The target was a phage tail assembly protein from Lachnospiraceae.

Target sequence: MANMNFDFNKIQRSFFKTTLKDGRELVVKMPMKKTFEKITAAQEMDLEEMSVADAMDTLGAICAEVLSNNLNKEKITMKYMTDNYDTEEMGEFIKGFMNFVKGVKADPN

Starting nanobody, numbered sequentially along its chain: EVQLVESGGGLVQPGRSLTLSCAASGFTVSSREMGWYRQAPGKQRELVAAIWGSYIEYADSVKGRFTISRDNAKNSIYLQMNSLRPEDTALYYCAIIRLILGGPPSASSVIYWGQGTQVTVSS

In silico complex, binder last:
């Protein structure tokens, strides 16, 4: 026989922590519904059919928006992302973040 | 060269329907966020509808009456406008929008405007 006491106010939260190339550490919050939907729509697109510039802009916009949604309200610009990260790096970040959002915890404990 | 060519505007009575078309060239509509904006006399341009991949957004004032769609084979987007009202009277613009995830794509987010097509709803 198992007794369970579930308290919504005491849920242990997983969080998505990331370290930028400039050393900043961000605790990224769960995306708003609209942001999640737009990222999902982007993942369905064939980025290989886009120009390199359009792919960079798409991935940069996504990363900047996701990272700017952090506990300290630090703004991360699209320019910073595209100046310092390539498409492979940004693609891997988006994949990792979306795995976390979909219930796969990226917990380094 | 990027071009956006709108068509389908006109004078209609309240309650009637119109379909606006926007034929694009110089880029692929499926690779960009696209939208319809409108400017009523004396007003600022406002978003009517936007489409980005499978994501669609509508202004509250047109939800349930207007439908945005995309035809990749014709490299075009459309706006089906049903149950038109006098307050829908405006110059309607097709637009390419800079991708913004967390907020509404205001007119300041537009990177290319079409020429506009007039819709007038009057008794």
């Amino acid at each position: 026989m198992a007794n369970m006491n579930f308290d919504f106010n005491k849920i242990q939260r997983s969080f998505f922590k990331t370290t930028l190339k400039d050393g900043r550490e961000l605790v990224v919050k769960m995306p708003m519904k609209k942001t999640f939907e737009k990222i999902t729509a982007a993942q369905e697109m064939d980025l290989e059919e886009m120009s390199v510039a359009d792919a960079m802009d798409t991935l940069g916009a996504i990363c900047a928006e996701v990272l700017s949604n952090n506990l300290n309200k630090e703004k991360i610009t699209m320019k910073y992302m595209t100046d310092n990260y390539d498409t492979e790096e940004m693609g891997e970040f988006i994949k990792g973040f979306m795995n976390f959002v979909k219930g796969v915890k990226a917990d380094p404990n | 060269e990027v071009q956006l060519v709108e068509s389908g505007g006109g004078l209609v009575q309240p309650g009637r329907s119109l379909t606006l078309s926007c034929a694009a060239s110089g880029f692929t509509v499926s690779s960009r966020e696209m939208g319809w904006y409108r400017q009523a006399p004396g007003k600022q341009r406002e978003l009517v509808a936007a489409i980005w991949g499978s994501y669609i957004e509508y202004a509250d004032s047109v939800k349930g009456r207007f439908t945005i769609s995309r035809d990749n084979a014709k490299n075009s987007i459309y706006l089906q406008m049903n149950s038109l009202r006098p307050e829908d009277t405006a110059l309607y613009y097709c637009a390419i929008i800079r991708l913004i995830l967390g907020g509404p794509p205001s007119a300041s987010s537009v990177i290319y405007w079409g020429q506009g097509t007039q819709v007038t709803v009057s008794s």

All structures and changes in binding described here were predicted by computation, and none was measured.

## Trial 1: W52E and E57K

The first changes, W52E and E57K, lay in the binder's CDR2. W52 had rested against target K38, A42, M45 and T58 and hydrogen-bonded to the K38 backbone, while E57 had formed a salt bridge with target K34.

The pair was expected to hurt binding, so the starting design remained the current lead. The variant had no reliable binding pose. Losing a broad aromatic surface and placing a lysine opposite another lysine were both plausible causes.

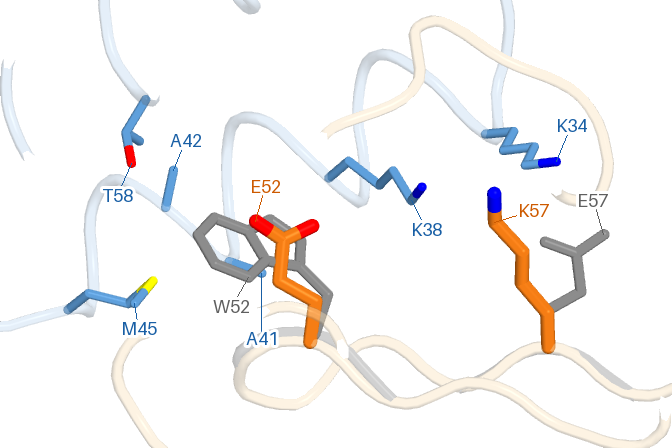
W52E and E57K overlaid on the earlier pose, with old side chains in gray, new ones in orange, and target residues including K34, K38, A42, M45 and T58 in blue. Each close-up shows one of several predicted models, with close polar atoms joined by dashes; the text follows the consensus of the predictions, so the two can differ.

## Trial 2: E33Y and L101G

E33Y replaced a CDR1 glutamate that had paired with target K38. L101G removed a CDR3 side chain nestled among target T35, K38, I62 and E65.

Binding was expected to suffer. The nanobody could not be placed with confidence, perhaps because it had given up a charge pair and a nonpolar contact around the same lysine.

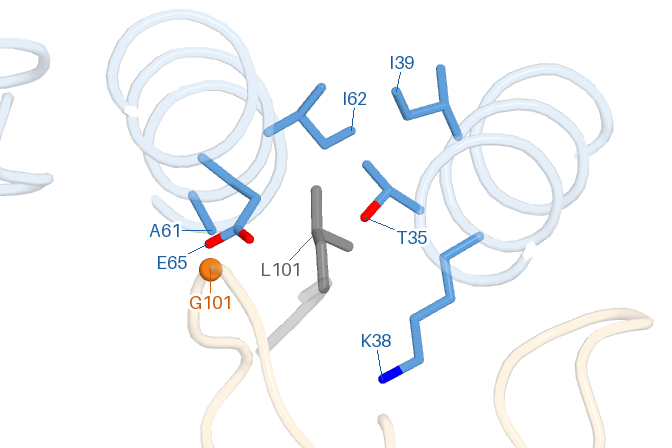
L101G overlaid on the earlier pose, among target T35, K38, I62 and E65.

## Trial 3: L99Q and L101R

L99Q and L101R exchanged two CDR3 leucines. L99 had lain against target T58 and A61, and L101 against the neighboring patch around I62.

These changes were expected to hurt, and no dependable pose emerged. Glutamine and arginine are costly to withdraw from water, so they may have been poor substitutes where leucine had made nonpolar contacts.

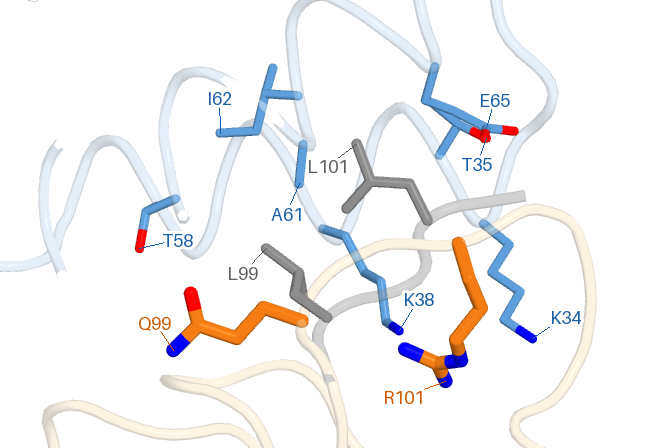
L99Q and L101R on the earlier pose, near target T35, K38, T58, A61, I62 and E65.

## Trial 4: L101Q and G102Y

L101Q put an amide in place of the leucine beside target I62. G102Y altered the next binder residue, whose backbone had hydrogen-bonded to target E65.

The combination was expected to hurt binding, and its contacts remained uncertain. Added polarity at 101 could have been responsible, as could the loss of glycine's backbone freedom at 102.

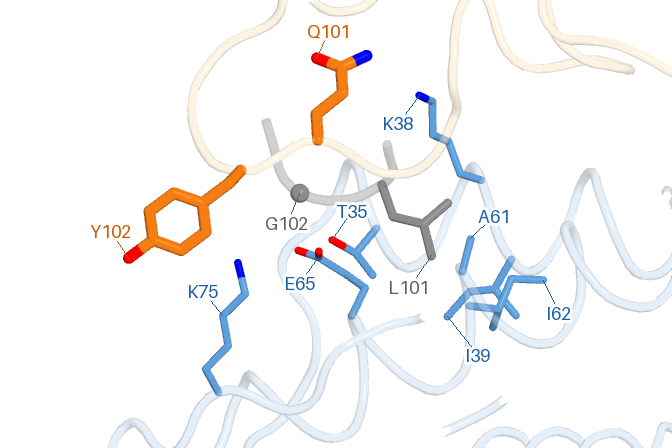
L101Q and G102Y on the earlier pose, with target T35, K38, I62, E65 and K75.

## Trial 5: S30T and P104A

S30T in CDR1 and P104A in CDR3 lay at the rim of the interface, where S30 had only grazed target M45 and P104 had brushed target K34.

They were expected to make little difference and were not kept. T30 and A104 made the same faint contacts, suggesting that neither position contributed much.

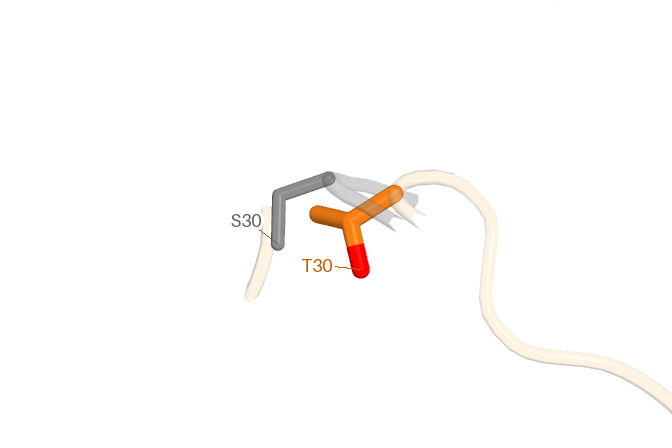
S30T on the binder, with no target residue near enough to be drawn.

## Trial 6: R32G and G103Q

R32G removed the CDR1 arginine that had formed a salt bridge with target D54. G103Q added a side chain where CDR3 had only skimmed target K34.

Together they were expected to hurt. No convincing complex was modelled. Loss of the charge pair offered a simple explanation, although glutamine might also have disturbed the loop.

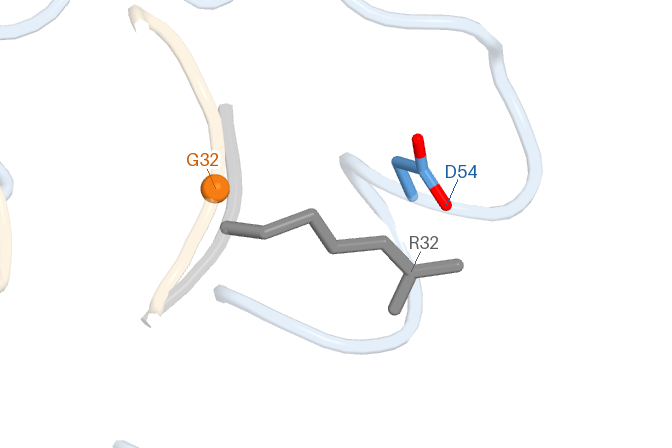
R32G overlaid on the earlier pose, opposite target D54.

## Trial 7: S54H and L101F

S54H replaced a CDR2 serine that had hydrogen-bonded to target E44. L101F enlarged the side chain lying against target T35, K38, I62 and E65.

This pairing was expected to hurt binding, and it left the nanobody's placement in doubt. Histidine may have fitted poorly where a small hydroxyl had served, but the trial could not separate the two changes.

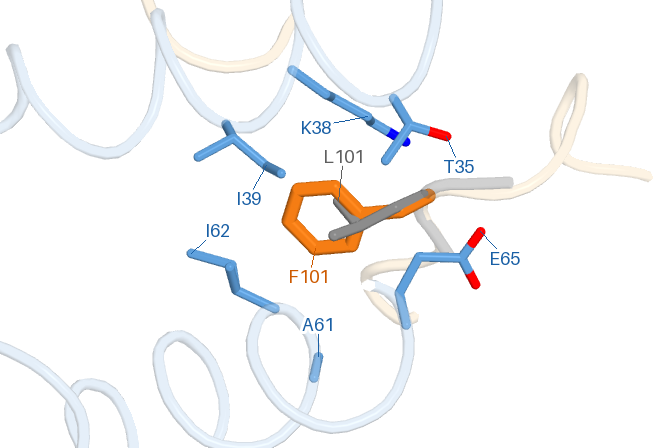
L101F among target T35, K38, I39, A61, I62 and E65.

## Trial 8: S54L and L101V

S54L took away the hydroxyl that had reached target E44, and L101V shortened the side chain next to target I62.

The changes were expected to hurt, and no pose could be trusted. Leucine's side chain cannot form a hydrogen bond, and valine may have reached too little of the target surface. Either could have accounted for the result.

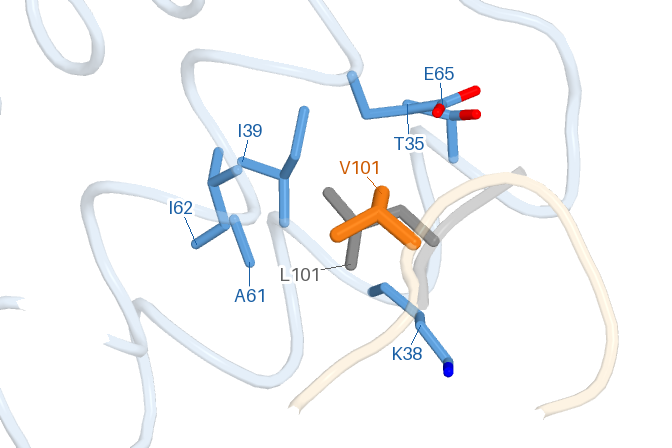
L101V beside target T35, K38, I39, A61, I62 and E65.

## Trial 9: Y55D and I100E

Y55D and I100E introduced two acids. In CDR2, Y55 had leaned on target K34, E37 and K38, and in CDR3 the backbone of I100 had hydrogen-bonded to K38.

The substitutions were expected to hurt binding, and the variant lacked a well-defined pose. Nearby lysines were apparently not enough to make these acids favorable. Aspartate offered little of tyrosine's packing surface and might have repelled target E37.

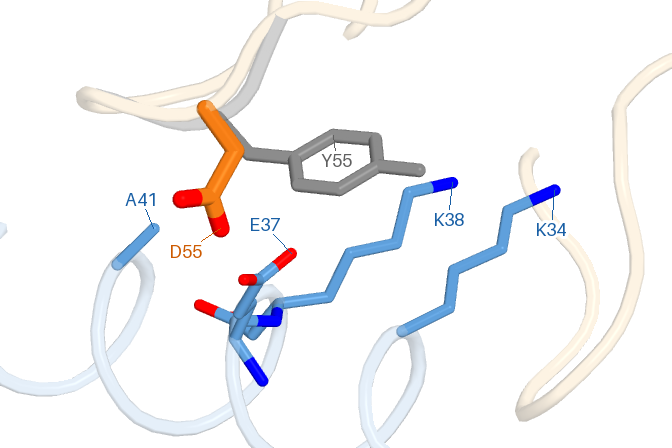
Y55D on the earlier pose, facing target K34, E37, K38 and A41.

## Trial 10: G103K and P105R

G103K and P105R placed positive charges at two CDR3 positions that had made only glancing contact with target K34.

Binding was expected to be hurt, and the new contacts could not be established. Repulsion from K34 was one possible cause. Another was a change in loop shape, which often depends on glycine and proline.

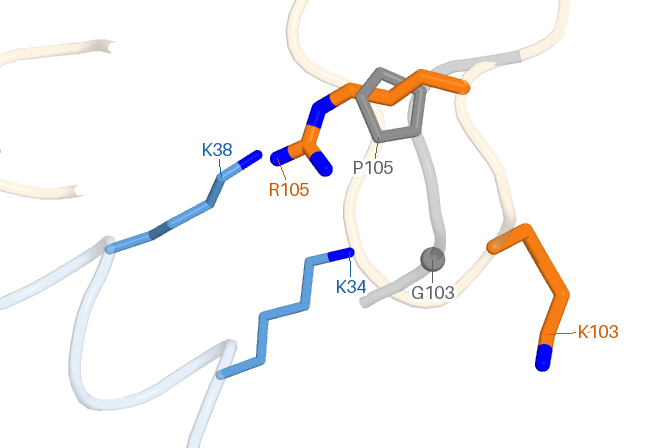
G103K and P105R on the earlier pose, near target K34 and K38.

## Trial 11: G53L and L99I

G53L enlarged a CDR2 residue that had no consistent contact with the target. L99I moved the branch point of the side chain resting on target T58 and A61.

The two were expected to hurt. With no reliable pose, the contacts did not explain why, though bulk beside binder W52 or altered packing at 99 might have mattered.

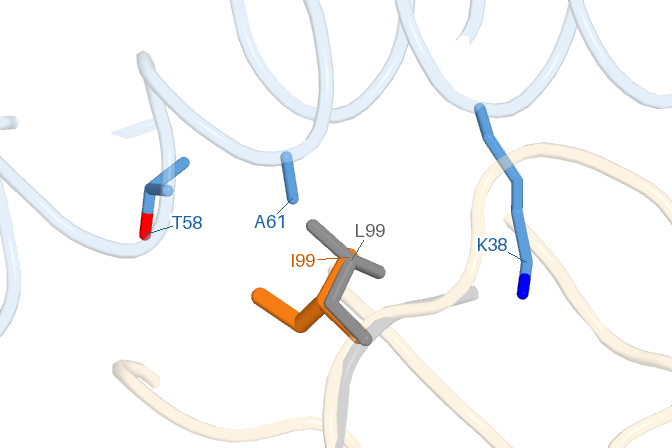
L99I on the earlier pose, beside target K38, T58 and A61.

## Trial 12: E57D and L101F

E57D shortened the acid paired with target K34. L101F put an aromatic ring in place of the leucine touching target T35, K38, I62 and E65.

The pair was expected to help, and the variant became the current lead. D57 preserved the salt bridge. F101 lay against target K38, I62 and E65, also packed against I39 and A61, and formed a backbone hydrogen bond with T35. Elsewhere, binder S31 lost its contact with target M50.

The ring probably covered the nonpolar patch more fully, but neither change was tested alone. L101F had also appeared in trial 7, so the opposite outcomes pointed to a cost from S54H, a benefit from E57D, or both.

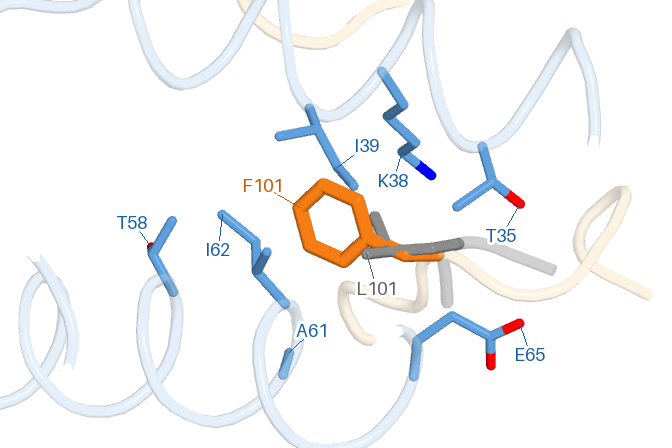
L101F with target T35, K38, I39, T58, A61, I62 and E65.

## Trial 13: R32K

R32K was the only change. In the current lead, R32 made just marginal contact with target D54, its salt-bridge partner in the starting design.

Lysine was expected to help binding and was carried forward with D57 and F101. K32 formed a salt bridge with D54. Since the charge was unchanged, the gain probably came from a length and shape better suited to reaching that carboxylate.

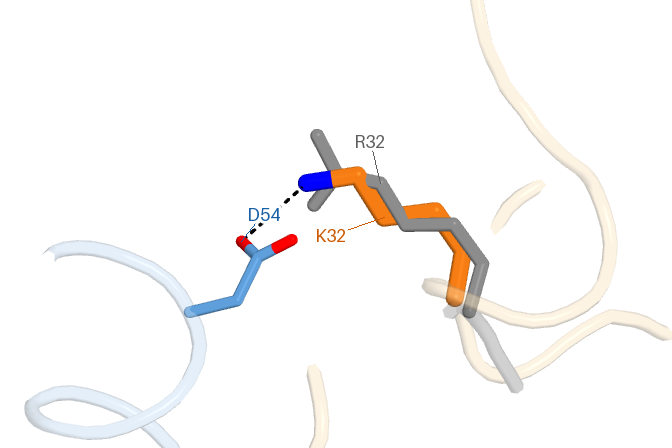
R32K opposite target D54.

## Trial 14: E33Y and L99Y

E33Y replaced the binder's salt-bridge partner for target K38, and L99Y enlarged the leucine resting on target T58.

These changes were expected to hurt severely and were discarded. Y33 found no stable partner, while Y99 lay against target M78 instead. Binder W52 lost its packing against K38, and F101 its hydrogen bond to T35. New packing between I100 and target K38 and a restored backbone hydrogen bond from G102 to target E65 did not compensate.

The interface appeared to have shifted, through loss of the charge pair, crowding at 99, or both.

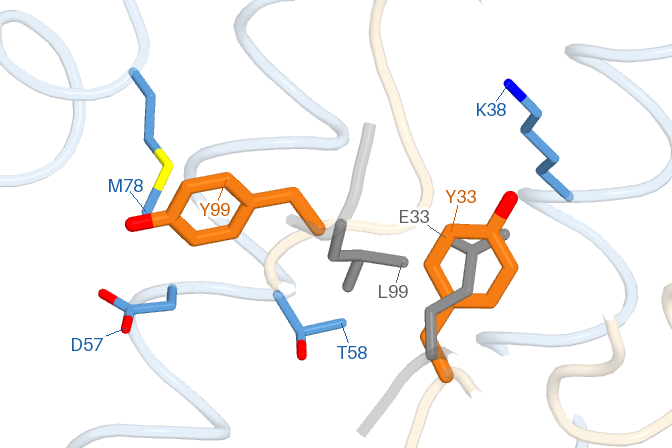
E33Y and L99Y with the target's K38, D57, T58 and M78.

## Trial 15: Y55V and F101G

Y55V and F101G removed two aromatic rings. In the current lead, Y55 touched target E37 and K38, while F101 contacted K38, I39, A42, A61, I62 and E65 and made its backbone hydrogen bond to T35.

The expected harm to binding was large, and no credible pose was found. Stripping packing surface from both CDR2 and CDR3 probably left too little to hold the nanobody in place.

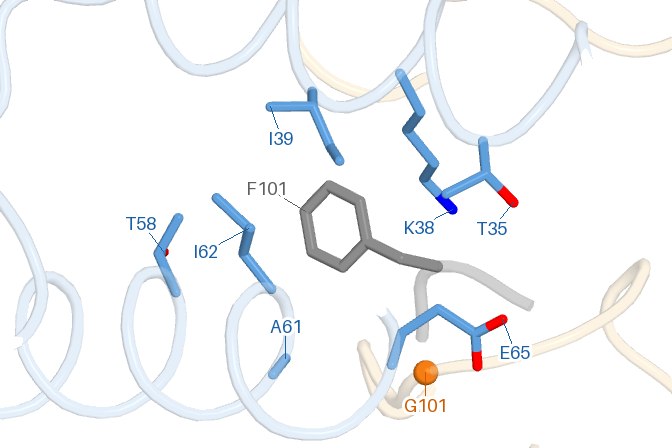
F101G on the earlier pose, among target T35, K38, I39, A61, I62 and E65.

## Trial 16: Y55F and S109D

Y55F removed the hydroxyl from the ring lying against target E37 and K38. S109D added an acid at a CDR3 position with no persistent target contact.

Together they were expected to help, and both joined the current lead. F55 retained the same packing partners, and D109 made no lasting contact. The hydroxyl therefore seemed dispensable, but the contacts did not account for the gain.

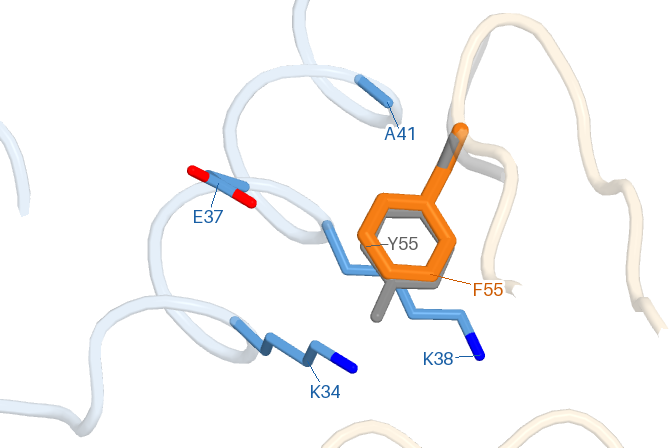
Y55F beside target K34, E37, K38 and A41.

## The resulting design and the target's preferences

The best design came from trial 16 and carried R32K, Y55F, E57D, L101F and S109D. It was predicted to bind far better than the starting nanobody, with moderate confidence in the modelled interface.

Final sequence: EVQLVESGGGLVQPGRSLTLSCAASGFTVSSKEMGWYRQAPGKQRELVAAIWGSFIDYADSVKGRFTISRDNAKNSIYLQMNSLRPEDTALYYCAIIRLIFGGPPSASDVIYWGQGTQVTVSS

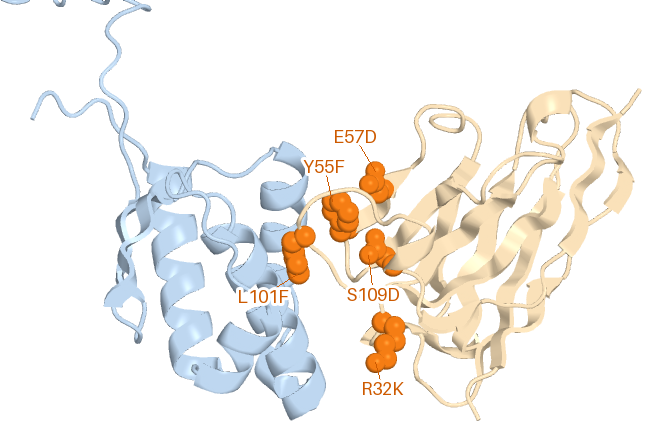
The whole final complex, with the target in pale blue, the binder in pale orange and side chains that differ from the start as orange spheres.

The predictions favored aromatic and other nonpolar side chains against this largely helical site. Binder F101 covered target K38, I39, A61, I62 and E65, and W52 covered K38, A42, M45 and T58. F55 lay along E37 and K38, and L99 rested on T58. Target K38 was central, touching all three rings, pairing with binder E33 and hydrogen-bonding to the I100 backbone. Lysine can serve in all these ways because its charge sits at the end of a hydrocarbon chain.

Around this packing, the favored design matched the target's polar groups, with lysine at binder position 32 for target D54, glutamate at 33 for K38, aspartate at 57 for K34, and serine at 54 for E44. Only the preference for lysine over arginine at 32 was isolated by a single change. The others were inferred from paired changes and modelled contacts.

The predictions disfavored variants that put small or polar residues at 101, removed the rings at 52 or 55, replaced L99 or S54, or gave up a salt bridge. They also argued against more positive charge near target K34, which already lay close to the binder's framework residue K63. What they favored were conservative changes that kept each contact's chemistry while adjusting its size and reach.